Target, a Holliday junction resolvase: MMKYSKRKGYLAERKVRMILNKHGWTTVRSGGSLGSADLVCLWRGRCILIQVKSTSKSALYTSRIPKEIQGFPLYVVVDFGYGNIRVFKPGEKATESGGVPLSKFLKTFKTAVNSA

Starting binder, a nanobody numbered sequentially along its chain: QVQLQESGGGLVQAGGSLRLSCAASGSISNINAMGWYRQAPGKQREFVAISFRRLILYAGSVKGRFTISRDNAKNTVYLQMNSLEPEDTAVYYCNVSATFSDYWGQGTQVTVSA

Predicted complex (target, then binder):
Amino acid sequence: MMKYSKRKGYLAERKVRMILNKHGWTTVRSGGSLGSADLVCLWRGRCILIQVKSTSKSALYTSRIPKEIQGFPLYVVVDFGYGNIRVFKPGEKATESGGVPLSKFLKTFKTAVNSA
Amino acid sequence: QVQLQESGGGLVQAGGSLRLSCAASGSISNINAMGWYRQAPGKQREFVAISFRRLILYAGSVKGRFTISRDNAKNTVYLQMNSLEPEDTAVYYCNVSATFSDYWGQGTQVTVSA
């Protein structure tokens, strides 16, 4: 049986992947080989990278995370619990009410791409 | 559903080259991304390279030395590994990813001697 603390981090990543999958994204785990990125997320010729964080605190700092890897943007996705999963740019202070909810972020991303 | 067959592994001296191949068969209409992972003894499986449409991404430790390519007509992905180092020693796994499913090969051993 996995220890509870490692299971909590694993569960957050699984929740994020499921949401991405439901929005049509293919997700691939980095396994530690892409620096700060935990997930490679692919959709219609686009790639974004995601670092997943899970916290019971109301805020996190993200200042040491690069903005991109190999030309692909890196976002910080924070699971604050209770279904509150939000997207931040590296360097932002991540708060329970800040950033953009993951589902809204993905919808907005698709709308911008389809308009081009 | 999807069957993967890797080939091309073996023993090589440092500085040498190997080319890995992986052919996918079966229910392949849903394949989005093809790629390679590796696992050294006592370590977790790590990403090496992925090909998704025209997008290619490499692990930092192999970028510039390894080249992924694919032949969509044959549903085959390749990994050309040049300038091999002993630290590249691992079992290399082919991976095929769709939106809700992952498929893995059985793995092929690559051993790089000093």

The site spanned target strands bearing Thr26, Val28, Val40, Leu42 and Cys47, and loops around Leu34, Arg44 and Phe72. The starting binder met it with all three CDRs and part of its framework. All structures and binding effects described here were predicted by computation, and none is an experimental finding.

## Mutant 1: N32Y, L55K, S97N

Introduced into this binder, N32Y, L55K and S97N were a predicted improvement for binding. The pose shifted. In CDR1, Asn32 had hydrogen-bonded to target Thr26, whereas the longer Tyr32 lay against target Arg44 and Gly45 and bonded to the backbone of Trp43 and Arg44. In CDR2, Leu55 had rested on target residues 45–47 and Phe72; Lys55 kept Phe72 and bonded to the Gly71 backbone, a plausible use of its greasy stem and polar tip. CDR3 position 97 traded faint contact with target Thr26 and Val28 for packing on Leu42. No change could be credited alone, and all three entered the parent sequence.

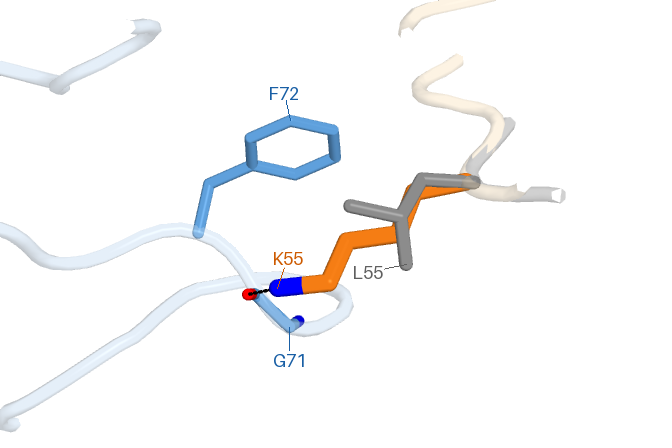
L55K beside target Gly71 and Phe72, with the old binder laid onto the new pose, the old side chain gray, the new one orange and target residues blue. Only one of the repeated predictions is pictured each time, with dashes for its possible hydrogen bonds; the description keeps to bonds found in a majority of the models.

## Mutant 2: Y32N, K55R, F100R

Y32N, K55R and F100R were a predicted loss for binding. Asn32 stayed against target Arg44 and Gly45 but lacked the tyrosine's backbone hydrogen bonds. Arg55 reproduced the lysine's contacts. In CDR3, Phe100 had only grazed target Arg44, and Arg100 put a like charge beside it, possibly causing repulsion. The parent sequence was kept.

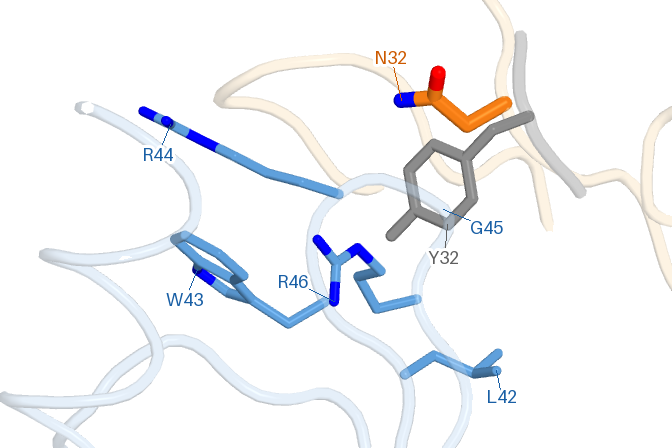
Y32N beside target residues Leu42 through Arg46.

## Mutant 3: R53H, I56T, L57F

The R53H, I56T, L57F variant's predicted affinity seemed far lower than that of the parent sequence. No reliable pose emerged. Of these CDR2 residues, Arg53 and Ile56 had hardly met the target, but Leu57 had nestled among its Leu34, Val40, Gln70 and Phe72, where a rigid ring may have fitted poorly.

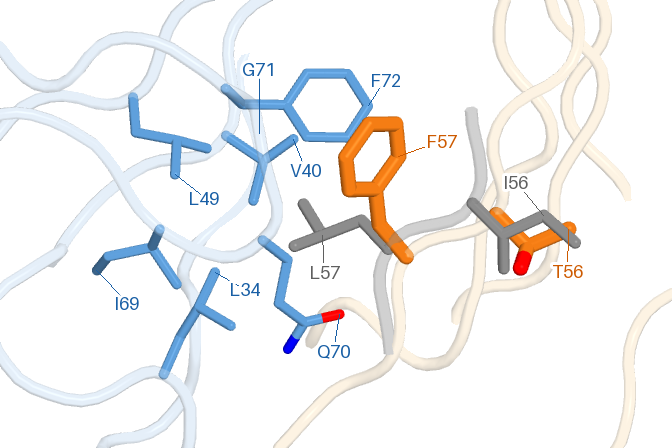
L57F and I56T laid onto the parent pose, near target Leu34, Val40, Gln70 and Phe72.

## Mutant 4: S29F, A33G, I56L

S29F, A33G and I56L together improved predicted binding by a large margin. Their own contacts did not explain this: CDR1 position 29 stayed clear of the target, Gly33 lost the alanine's faint touch on target Leu42, and Leu56, like isoleucine, only brushed target Gln70 and Phe72. Nearby, binder Arg53 gained a hydrogen bond to the target Gly45 backbone, Lys55 settled against target Gly71, and Leu57 exchanged target Val40 for Ile69. The changes may have acted indirectly, by reseating CDR2. This mutant became the parent sequence.

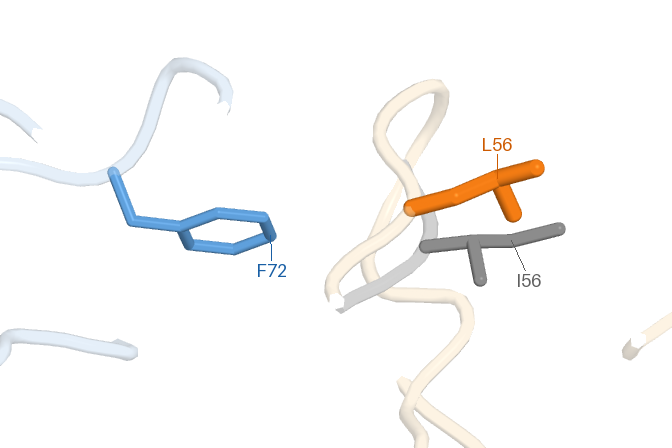
I56L beside target Phe72.

## Mutant 5: F52L, F100P, D102S

In this binder, F52L, F100P and D102S were a major predicted setback. Phe52 of CDR2 had covered target Leu42, Gly45, Arg46, Cys47 and Phe72; the smaller leucine reached only Cys47 and Phe72. In CDR3, Pro100, which has no backbone NH, lost the phenylalanine's main-chain hydrogen bond to target Arg44, and Ser102 lost the aspartate's bond to target Thr26. New contacts from binder Tyr32 and Lys63 evidently did not compensate.

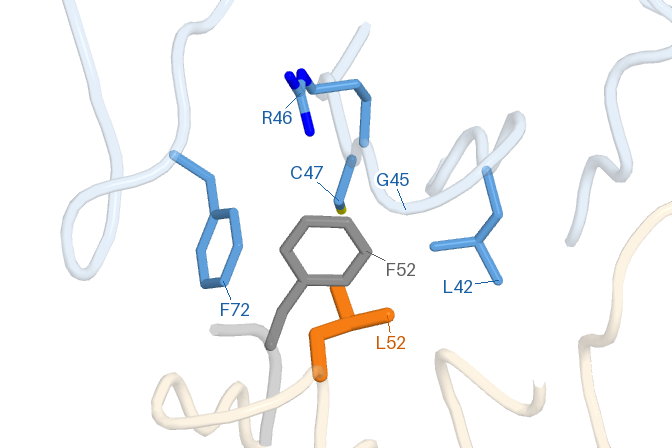
F52L beside target Leu42, Gly45, Arg46, Cys47 and Phe72.

## Mutant 6: Y32D, F52M, K55R

Y32D, F52M and K55R were a large loss for modelled binding. The complex could not be placed with confidence. The mutant gave up both the Tyr32 ring on target Arg44 and Gly45 and the Phe52 ring over target Leu42 and Cys47, flat surfaces that a short acid and a flexible methionine probably could not replace.

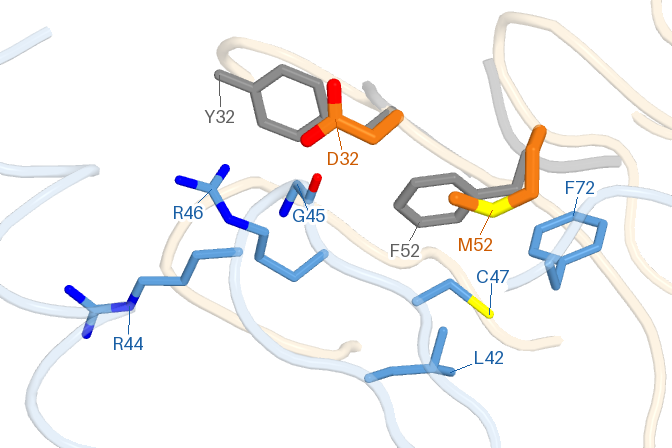
F52M and Y32D laid onto the parent pose, near target Leu42, Arg44, Gly45 and Phe72.

## Mutant 7: Y32L, N95G, T99Y

With Y32L, N95G and T99Y, computed affinity fell far below that of the parent sequence. Leu32 still lay on target Arg44 and Gly45, and Tyr99 turned the threonine's slight touch on that arginine into packing. Gly95 lost a marginal contact with target Leu42. These local effects explained little, although elsewhere binder Asn97 lost its hydrogen bond to the target Gly45 backbone and the CDR2 contacts rearranged.

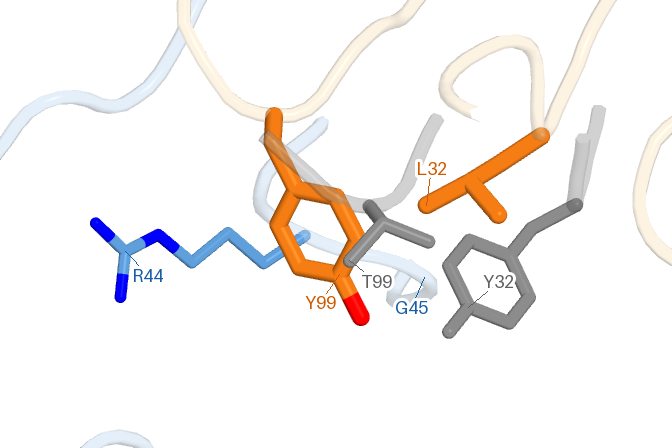
Y32L and T99Y beside target Arg44 and Gly45.

## Mutant 8: Y32N, K55R, A98T

The combination of Y32N, K55R and A98T tended to worsen predicted binding. Asn32 kept target Gly45 but no longer reached Arg44. Arg55 again matched the lysine at target Gly71 and Phe72, and Thr98 in CDR3, like alanine, only skimmed the target. The missing tyrosine ring was a plausible cause, though it was not isolated.

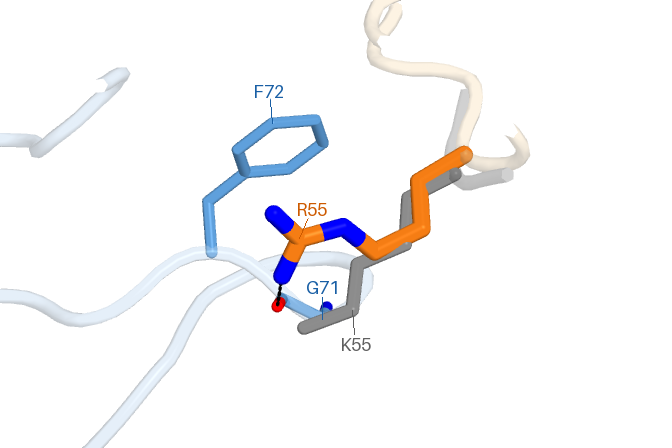
K55R beside target Gly71 and Phe72.

## Mutant 9: Y32D, K55R, L57M

Once introduced, Y32D, K55R and L57M set predicted binding back sharply. No dependable pose was found. Leu57 had sat among target Leu34, Leu49, Ile69, Gln70 and Phe72, a largely nonpolar pocket that may prefer a compact, branched side chain to methionine. The loss of binder Tyr32 could equally have been responsible.

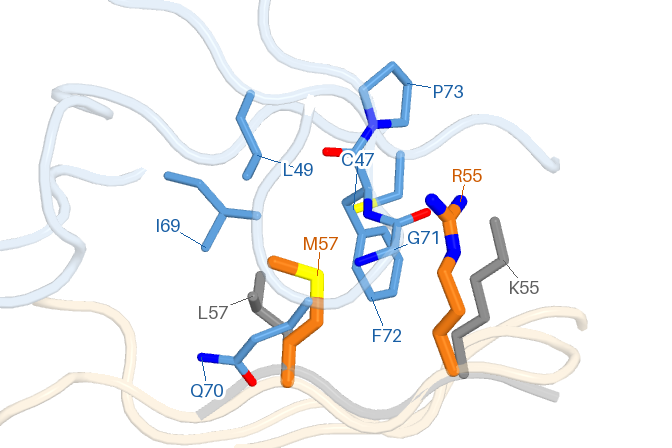
L57M and K55R laid onto the parent pose, near target Leu49, Ile69, Gly71 and Phe72.

## Mutant 10: Y32R, F52W, Y58F

Y32R, F52W and Y58F were a heavy predicted loss for binding. Arg32 kept target Gly45 but left Arg44, perhaps repelled by it. Trp52 retained most of the phenylalanine's partners but not target Leu42, and neighbouring binder Arg53 lost its bond to the target Gly45 backbone, suggesting that the larger ring sat differently. Phe58 preserved the tyrosine's hydrogen bond to target Gln70, which came from the main chain.

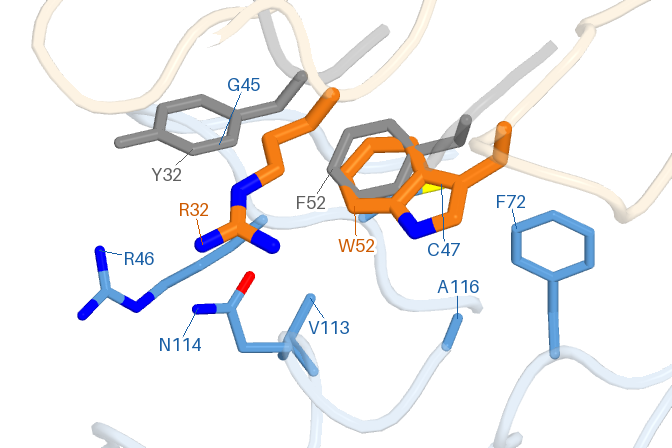
F52W and Y32R near target Gly45, Arg46, Cys47 and Phe72.

## Mutant 11: F52Y, A59W, D102Y

The F52Y, A59W, D102Y variant appeared to have far lower modelled affinity than the parent sequence. Its pose was uncertain. Tyr52 added a hydroxyl to a ring in largely nonpolar surroundings, Trp59 added bulk where alanine had just touched target Ser33 and Leu34, and Tyr102 replaced the aspartate bonded to target Thr26. Any of these could have disturbed the fit.

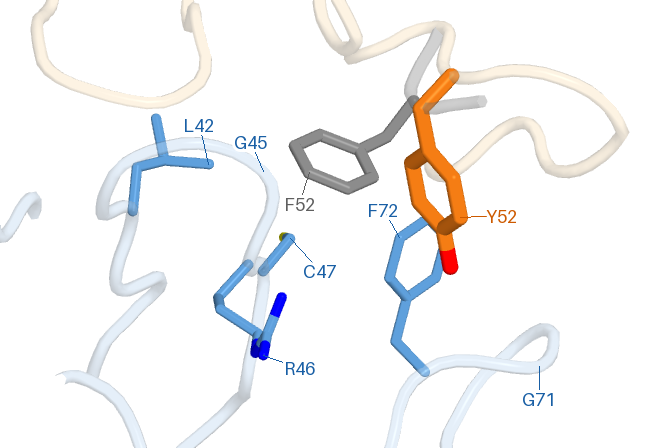
F52Y laid onto the parent pose, near target Leu42, Cys47 and Phe72.

## Mutant 12: Y32D, F52V, D102Y

Y32D, F52V and D102Y greatly worsened predicted binding. No convincing complex formed. Valine was probably too short to span target Leu42 and Phe72 as Phe52 had, and the side chains that had engaged target Arg44 and Thr26 were replaced as well.

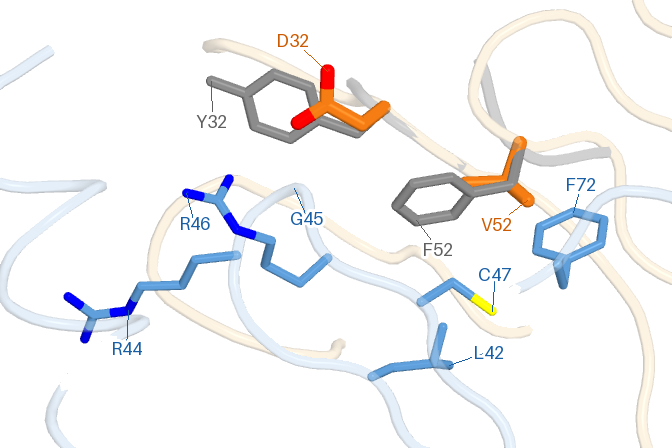
F52V and Y32D laid onto the parent pose, near target Leu42, Arg44 and Phe72.

## Mutant 13: I50V, F52M, Y58F

Placed in this binder, I50V, F52M and Y58F were a severe predicted setback. The pose was unresolved. Binder Ile50 and Phe52 had both packed on target Leu42, so trimming one and removing the other's ring may have uncovered it. Y58F seemed a less likely cause, having earlier preserved the bond to target Gln70.

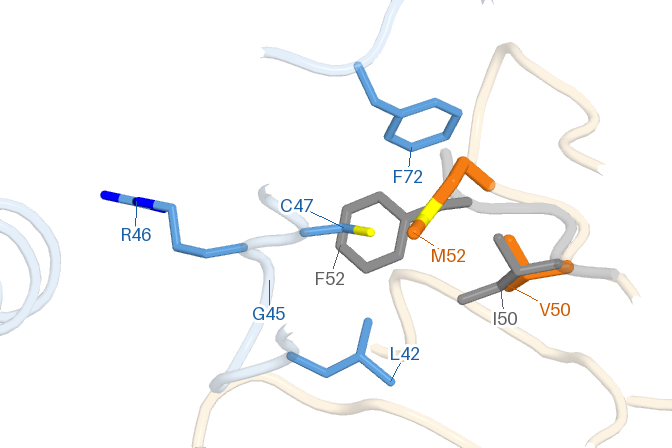
F52M and I50V laid onto the parent pose, near target Leu42, Cys47 and Phe72.

## Mutant 14: F52L, L57E, Y58L

F52L, L57E and Y58L were a large loss for computed binding. No trustworthy pose was obtained. Leu52 had already shown reduced coverage, and in the parent pose Glu57 would have placed a charge among target Leu34, Leu49 and Ile69, probably at a high cost in lost hydration.

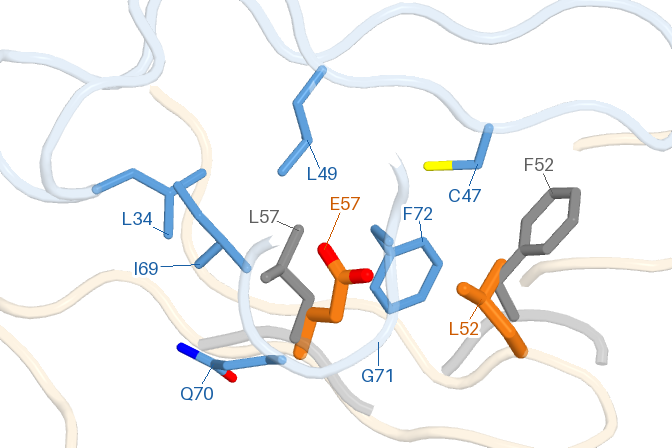
L57E and F52L laid onto the parent pose, near target Leu34, Leu49, Ile69 and Phe72.

## Mutant 15: F52P, F100L, D102N

Predicted affinity with F52P, F100L and D102N was much lower than that of the parent sequence. The binder had no well-defined placement. Leu100 and Asn102 could in principle have kept the hydrogen bonds to target Arg44 and Thr26, whereas Pro52 removed the aromatic ring and may have distorted CDR2.

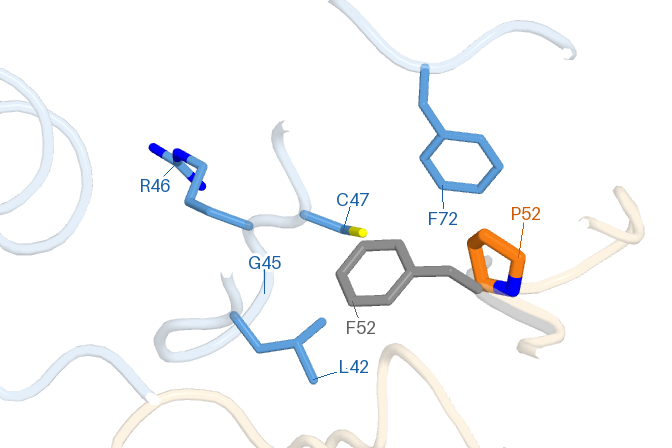
F52P laid onto the parent pose, near target Leu42, Cys47 and Phe72.

## Mutant 16: Y32G, F52N, T99L

Together, Y32G, F52N and T99L weakened modelled binding considerably. The pose could not be established. Gly32 left no side chain to lie on target Arg44, and Asn52 offered a small amide to target Leu42 and Phe72, likely a poor match. Binder Thr99 had contributed little contact.

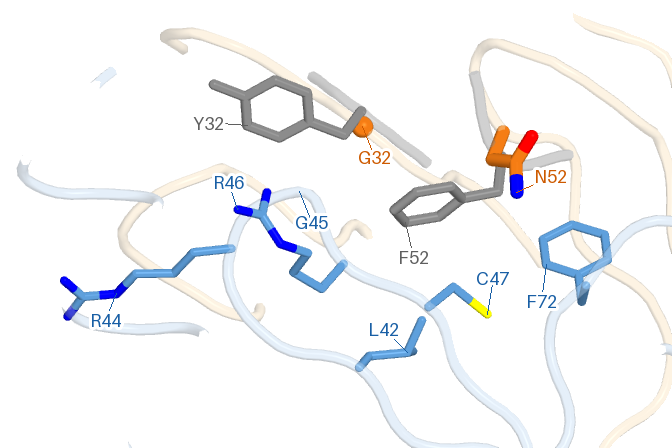
F52N and Y32G laid onto the parent pose, near target Leu42, Arg44, Gly45 and Phe72.

## The best design and the target's preferences

Mutant 4 was the best overall, carrying S29F, N32Y, A33G, L55K, I56L and S97N. Its predicted binding was far better than that of the starting binder, and its interface was modelled with confidence.

Final sequence: QVQLQESGGGLVQAGGSLRLSCAASGSIFNIYGMGWYRQAPGKQREFVAISFRRKLLYAGSVKGRFTISRDNAKNTVYLQMNSLEPEDTAVYYCNVNATFSDYWGQGTQVTVSA

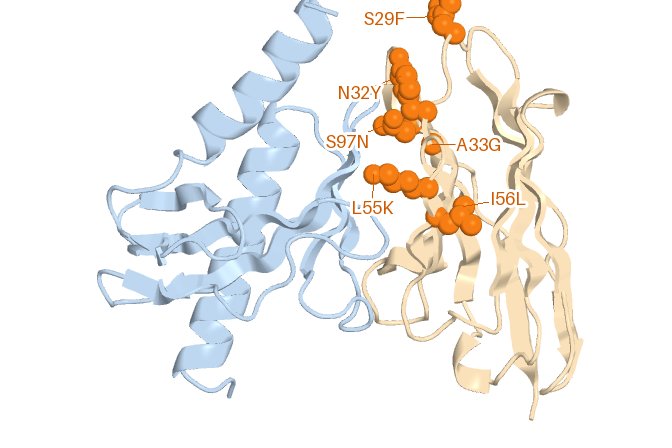
The final complex, with the target pale blue, the binder pale orange and side chains that differ from the start as orange spheres.

The predictions favored a nonpolar CDR2 core: phenylalanine at binder position 52 across target Leu42, Cys47 and Phe72, isoleucine at 50 on Leu42, and leucine at 57 among Leu34, Leu49 and Ile69. Around it they favored tyrosine at 32 on target Arg44 and Gly45, lysine at 55 and asparagine at 97 bonding to the target backbone, and aspartate at 102 bonding to target Thr26. In the framework, Tyr37, Phe47 and Trp104 added aromatic packing, and Glu46 formed a salt bridge with target Arg29. Phe29, Gly33 and Leu56 were favored as a set despite little direct contact.

Every mutant that replaced binder Tyr32, Phe52 or Leu57 was predicted to bind worse, even with similar side chains, although each carried other changes too. The predictions therefore favored keeping those residues, and avoiding both positive charge beside target Arg44 and an acid in the pocket around binder position 57.